Client: What is the target, and where does the binder sit on it?

Consultant: It is bifunctional AAC/APH, a bacterial aminoglycoside-resistance enzyme, possibly represented here by just one domain. The site centres on a helical surface, bordered by a strand and loops. The structures are computed rather than measured, as is every verdict on whether a change strengthens, weakens or preserves binding.

Client: The target sequence is: MLVYEAGPITVRELEEKDEWSLASWLSNPDVLQYYGGRDHPHDVERVREHFYVDDDETRCIIEYEGKPIGYIQFYLLDEETLGEYGYGGSDSGGRTFATDQFIGKPDYWNRGIGTKLVTSMVDYLVFQRQADRIVMDPQAWNERAIACYEKCGFRKVRLLEKHEQHEGELRDCWIMEYRAERN

The starting minibinder, 66 residues long, is: MEMDFEALAGMSKEELEALLKAAENEMIRLHEELFEMPPSESADLEAYMDELMEFTRSIREELAKH

Computed backbone of the complex, before any changes:
Amino acid sequence: MLVYEAGPITVRELEEKDEWSLASWLSNPDVLQYYGGRDHPHDVERVREHFYVDDDETRCIIEYEGKPIGYIQFYLLDEETLGEYGYGGSDSGGRTFATDQFIGKPDYWNRGIGTKLVTSMVDYLVFQRQADRIVMDPQAWNERAIACYEKCGFRKVRLLEKHEQHEGELRDCWIMEYRAERN
Amino acid sequence: MEMDFEALAGMSKEELEALLKAAENEMIRLHEELFEMPPSESADLEAYMDELMEFTRSIREELAKH
Repeated sequence: MLVYEAGPITVRELEEKDEWSLASWLSNPDVLQYYGGRDHPHDVERVREHFYVDDDETRCIIEYEGKPIGYIQFYLLDEETLGEYGYGGSDSGGRTFATDQFIGKPDYWNRGIGTKLVTSMVDYLVFQRQADRIVMDPQAWNERAIACYEKCGFRKVRLLEKHEQHEGELRDCWIMEYRAERN
Repeated sequence: MEMDFEALAGMSKEELEALLKAAENEMIRLHEELFEMPPSESADLEAYMDELMEFTRSIREELAKH
């Protein structure tokens, strides 16, 4: 199912056949060092367990010029999850989406595609899904991703120390936030 | 690879597991080839990959009986 299009980028919902793309991407150490860890390559069974889950996430394939190159997911935060991101109490209002994404083909890195993807995803969530706020939680050492998100209007708002297990270590993560400006 | 759907019922669990691993490895390799292939030349490979995908499903269904 098509989610949105933005120039050369198409975002569509995950299909059964995409398990092979995901398995290929998530068995590449160059990809794994930024997503999931090189100690956890995914065979097809692990892909099915982690990505083909009946939950509230919208799980998508990123296509560039008609070819699958990556993965993006997003979901609307509920009250419990808002609290986990540090948005409790008076800060829990409005519609907040969390997103997570990667480009699974390293040849497509450093070509401005990440910036176009994030910008288009923000536009989609703000204008088609009525997002008031969008958040991400990149690991703090991932300077390239953080720089990309800052170019797209995200700001660091909170450091979560030792938040995520990655390659045998607990890694700090930045909560990065985009606030919608409609009206 | 050769895909004998009818032979699956006669295979042991260990044979099915080895076959599944081989089919999955071939599928990943073909997927990487497809990515580099011009769309005008990919139809035969895509058809083969669709059949191989069905073959992996059939192997998994047979394994579930063991």

How do they meet?

Consultant: The binder's second helix runs across target W20, S21, A23 and S24 and reaches the strand at K67. Its third helix lies by target E16, K17, W20 and R48. Each candidate is made from and compared with the best design so far, which we call the reference.

Client: Is the F35P candidate a better binder than the reference?

Consultant: No, it is predicted to be poorer. Binder F35, late in the second helix, nestles against target K67, I69, K105 and Y108 and makes a backbone hydrogen bond to K67. With proline, the binder has no reliable placement. Losing the ring and straining the helix could both contribute, and F35 stays.

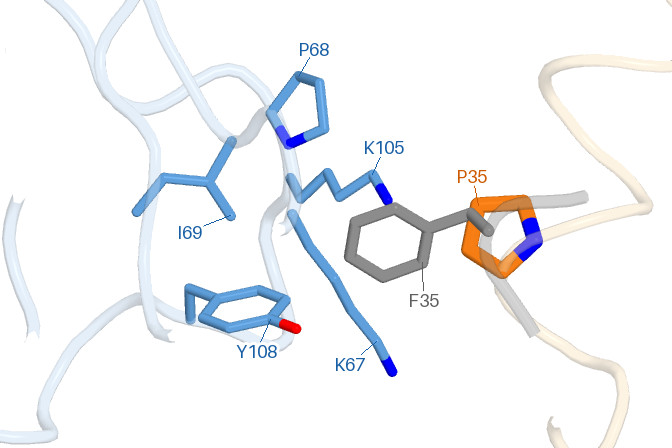
F35P near target K67, I69, K105 and Y108, with the old side chain gray, the new one orange and target residues blue. In every panel, a dashed line is a polar contact in that particular model; the text counts only contacts that most of the models share.

Client: Judge the E24F candidate: does binding drop?

Consultant: Yes, predicted binding drops sharply. Binder E24, in the second helix, rests against target W20 and V44, close to the like-charged E45. Phenylalanine might seem suited to those nonpolar neighbours, yet no convincing complex emerges. The rigid ring may not fit where the flexible glutamate does.

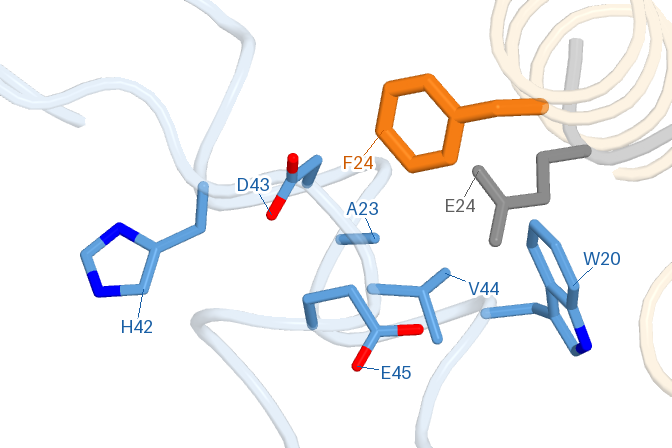
E24F with target W20, V44 and E45.

Client: How would you describe the impact of M37R on binding?

Consultant: Negligible, according to the prediction. Binder M37 sits in a loop and only grazes target K67. R37 makes a backbone hydrogen bond to that residue, but an added contact need not bring a net gain. The reference keeps methionine.

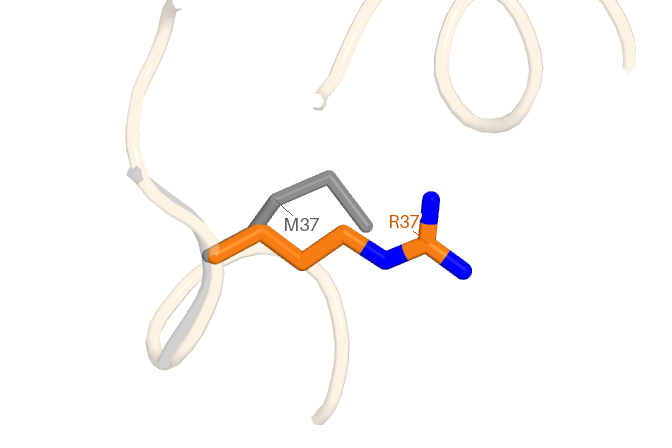
M37R, with no target residue close enough to be drawn.

Client: How would you characterise the impact of F35R+R60T on the bound state?

Consultant: The modelled bound state is greatly destabilised, and its geometry becomes uncertain. Binder position 35 trades its ring for a positive charge near target K67 and K105, which plausibly repel it. The third helix also loses R60, which lies against target R48. Since the changes come together, neither can take the blame alone.

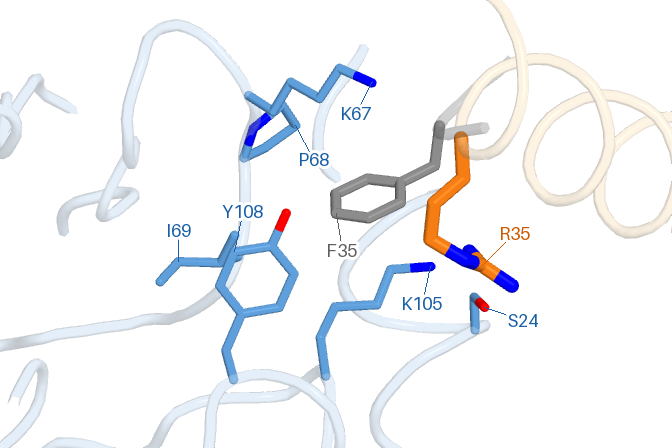
F35R, laid onto the earlier design's pose, with target K67, I69, K105 and Y108.

Client: Could I28W cost the binder some of its grip?

Consultant: Yes, the grip is expected to loosen. Binder I28, midway along the second helix, fits against target A23 and S24. Such small residues let helices approach closely, so tryptophan is probably too bulky, although the candidate gives no trustworthy pose to confirm that.

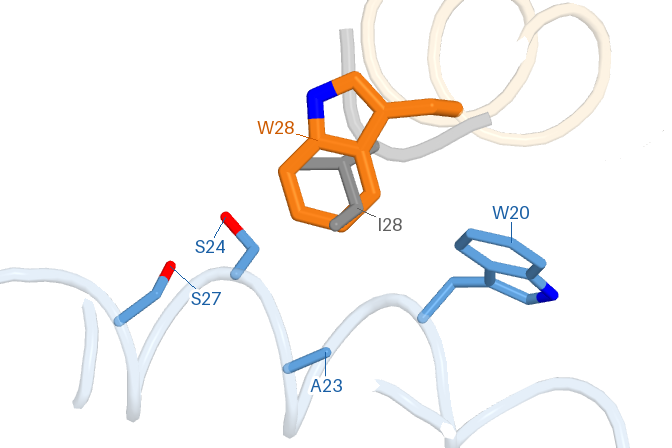
I28W with target W20, A23, S24 and S27.

Client: Tell me whether R60Y leaves binding better or worse.

Consultant: Neither; computed binding looks about equal. Tyrosine replaces the like-charge pairing of binder R60 and target R48 with a hydrogen bond, and binder M53 gains contact with target W20. That looks attractive, and the contacts do not explain the lack of benefit. R60 stays.

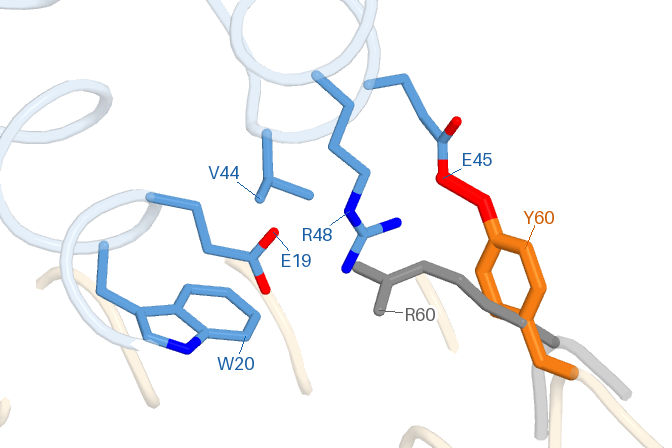
R60Y with target E19, W20 and R48.

Client: Does F35P+P39E make a better binder than the reference?

Consultant: No, a poorer one is predicted, with no settled position on the target. Binder P39 is a loop residue without a lasting target contact. F35P is harmful alone, so it probably accounts for the loss, and glutamate in the loop does not rescue it.

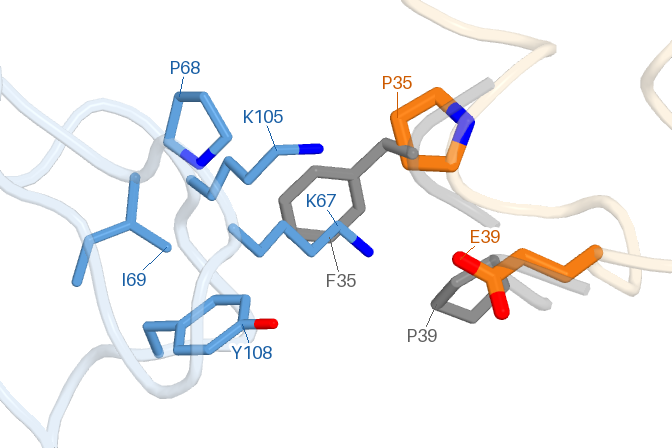
F35P+P39E with target K67, I69, K105 and Y108.

Client: Does binding drop with H31P?

Consultant: Yes, it drops steeply in the prediction. Binder H31 touches target S21 and hydrogen-bonds to it, whereas the proline candidate cannot be placed with confidence. Proline lacks both the polar side chain and the backbone hydrogen a helix needs, so it may disturb the whole binding face of the second helix.

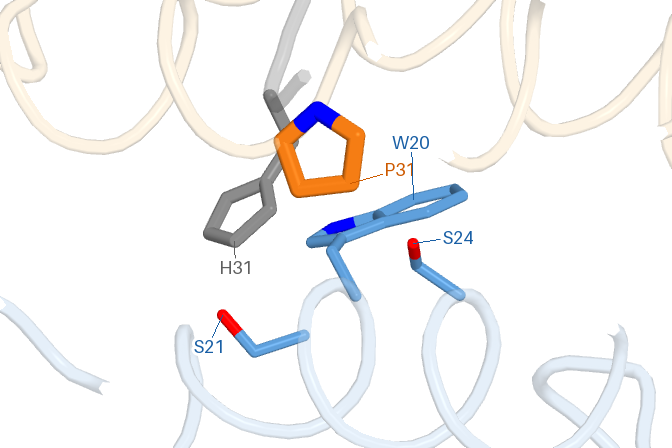
H31P with target W20, S21 and S24.

Client: What impact does M27V+I28Q have on binding?

Consultant: A strongly negative one is expected. In the second helix, binder M27 leans on target W20, and binder I28 on target A23 and S24. After the changes, no dependable arrangement appears. Valine may be too short to reach the ring and glutamine too polar for a snug contact, but their effects cannot be separated.

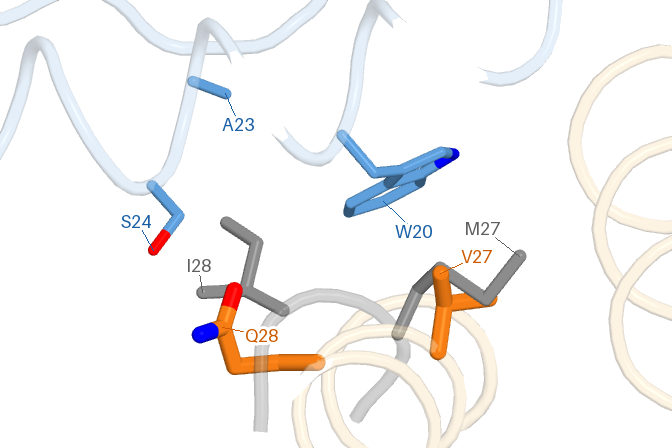
M27V+I28Q with target W20, A23 and S24.

Client: What does E24I do to the bound state?

Consultant: It is predicted to destabilise it. Isoleucine removes the charge near target E45 and could in principle cover W20 and V44, but the binder's position becomes unclear. As with phenylalanine, a more hydrophobic side chain is no substitute for this glutamate.

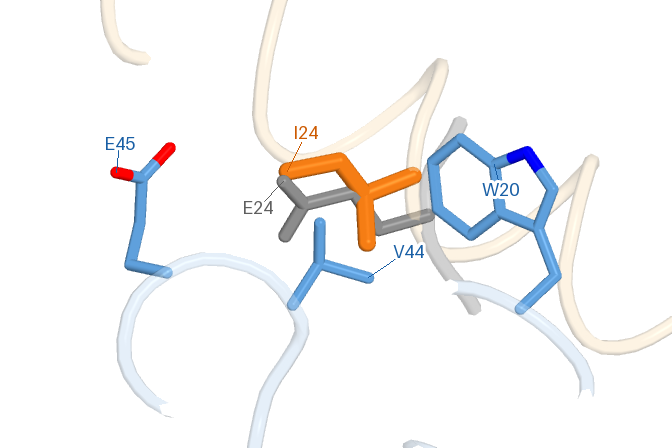
E24I with target W20, V44 and E45.

Client: Could M53K loosen the grip?

Consultant: No, the modelled grip stays about as before. Binder M53, in the third helix, lies against target E16 and K17. Lysine makes no persistent contact, and the salt bridge from binder R57 to target E16 also disappears. Those interactions therefore seem dispensable. The starting design remains the reference.

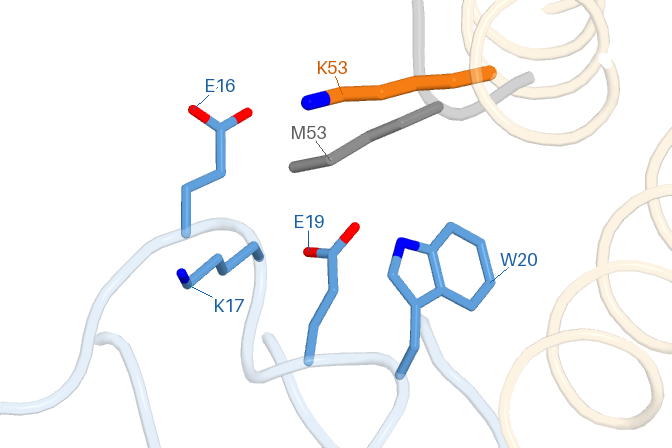
M53K with target E16, K17, E19 and W20.

Client: Is binding better or worse with E24R?

Consultant: Far worse, as computed. Reversing the charge beside target E45 might suggest a salt bridge, but no credible pose results. Aromatic, branched and positive replacements all fare worse, which suggests that glutamate's fit against target W20 and V44 matters more than the nearby repulsion.

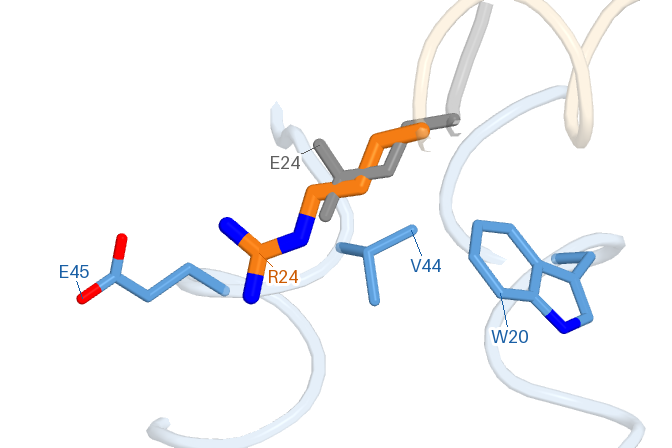
E24R with target W20, V44 and E45.

Client: Is the L52M+M53A candidate a better binder than the reference?

Consultant: Yes, it is predicted to be far better, and it becomes the reference. Both positions are in the third helix. Binder residue 52 has no stable target contact as leucine or methionine, and A53 gives up the packing against target E16 and K17. Elsewhere, binder I28 now reaches target V44. The helices may settle differently, but the contacts hardly explain so large a gain, and neither change can be credited alone.

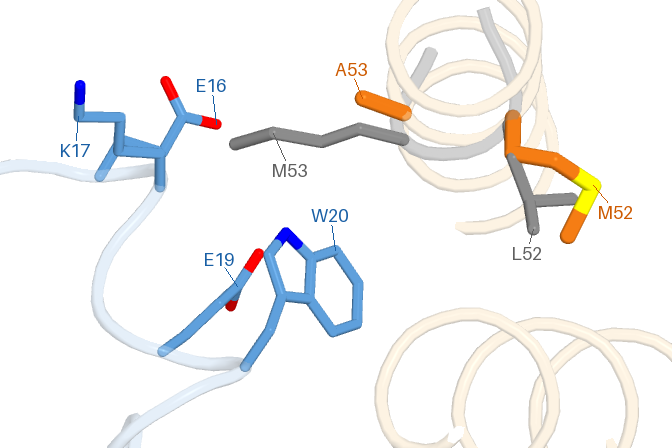
L52M+M53A with target E16, K17, E19 and W20.

Client: Judge H31Q on that reference: does binding drop?

Consultant: No, predicted binding climbs. In this reference, binder H31 rests on target W20. Glutamine keeps that contact while also touching and hydrogen-bonding to target S21, perhaps because its flexible amide reaches the hydroxyl more easily. Binder M37 gains a backbone hydrogen bond to target K67. In exchange, binder I28 and T56 lose their packing on target V44 and W20 respectively, and binder R60 loses a salt bridge to target E19. H31Q is carried forward.

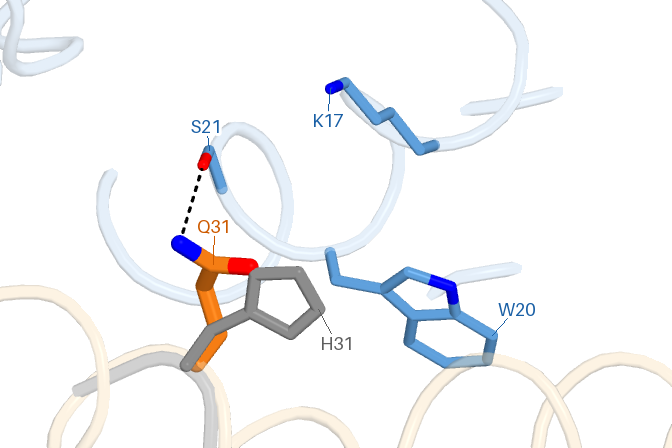
H31Q with target K17, W20 and S21.

Client: How would you describe the impact of T56V?

Consultant: Positive, by the prediction, so it is kept. Binder T56, in the third helix, only brushes target W20 in the reference, while valine sits against it. Valine has a similar shape with a methyl replacing the hydroxyl, which probably suits the aromatic surface better. Binder I28 also regains target V44, and binder R60 regains its salt bridge to target E19.

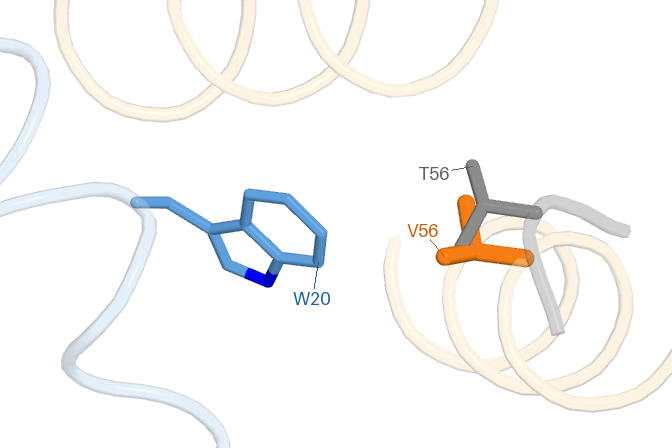
T56V with target W20.

Client: Which design is best overall?

Consultant: The one carrying H31Q+L52M+M53A+T56V, which has a confidently modelled interface and is predicted to bind far better than the start. Its sequence is: MEMDFEALAGMSKEELEALLKAAENEMIRLQEELFEMPPSESADLEAYMDEMAEFVRSIREELAKH

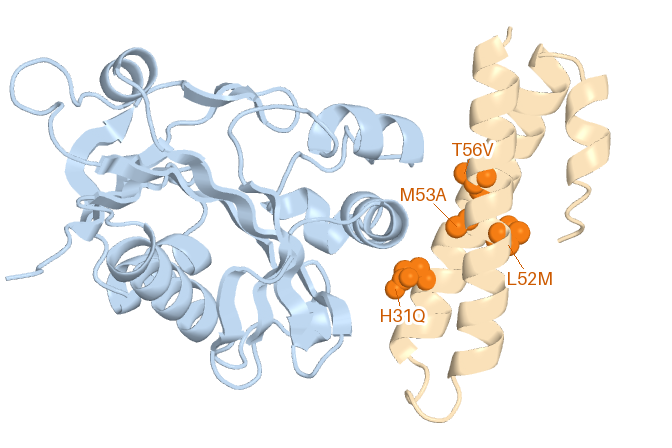
The whole final complex, with the target pale blue, the binder pale orange and side chains that differ from the start as orange spheres.

Client: So what does this target want from a binder?

Consultant: The predictions favor surrounding target W20 with glutamate at binder position 24, methionine at 27, glutamine at 31 and valine at 56. Binder Q31 also touches target S21, though its hydrogen bond does not persist in the final model. They favor a moderately sized hydrophobic residue at 28, isoleucine against target A23, S24 and V44, and phenylalanine at 35 against target K67, I69, K105 and Y108. Methionine at 52 with alanine at 53 is favored as a pair, apparently indirectly.

Polar contacts complete the modelled interface: binder K21 with target D43, binder E32 with target S24, binder M37 with target K67, and binder R60 with target E19. The first two are untested, while arginine at 37 and tyrosine at 60 are tolerated in the starting design.

The predictions argue against proline at binder positions 31 and 35, tryptophan at 28, the pairs M27V+I28Q and F35R+R60T, and hydrophobic or positive replacements for E24, however inviting its neighbours make them look.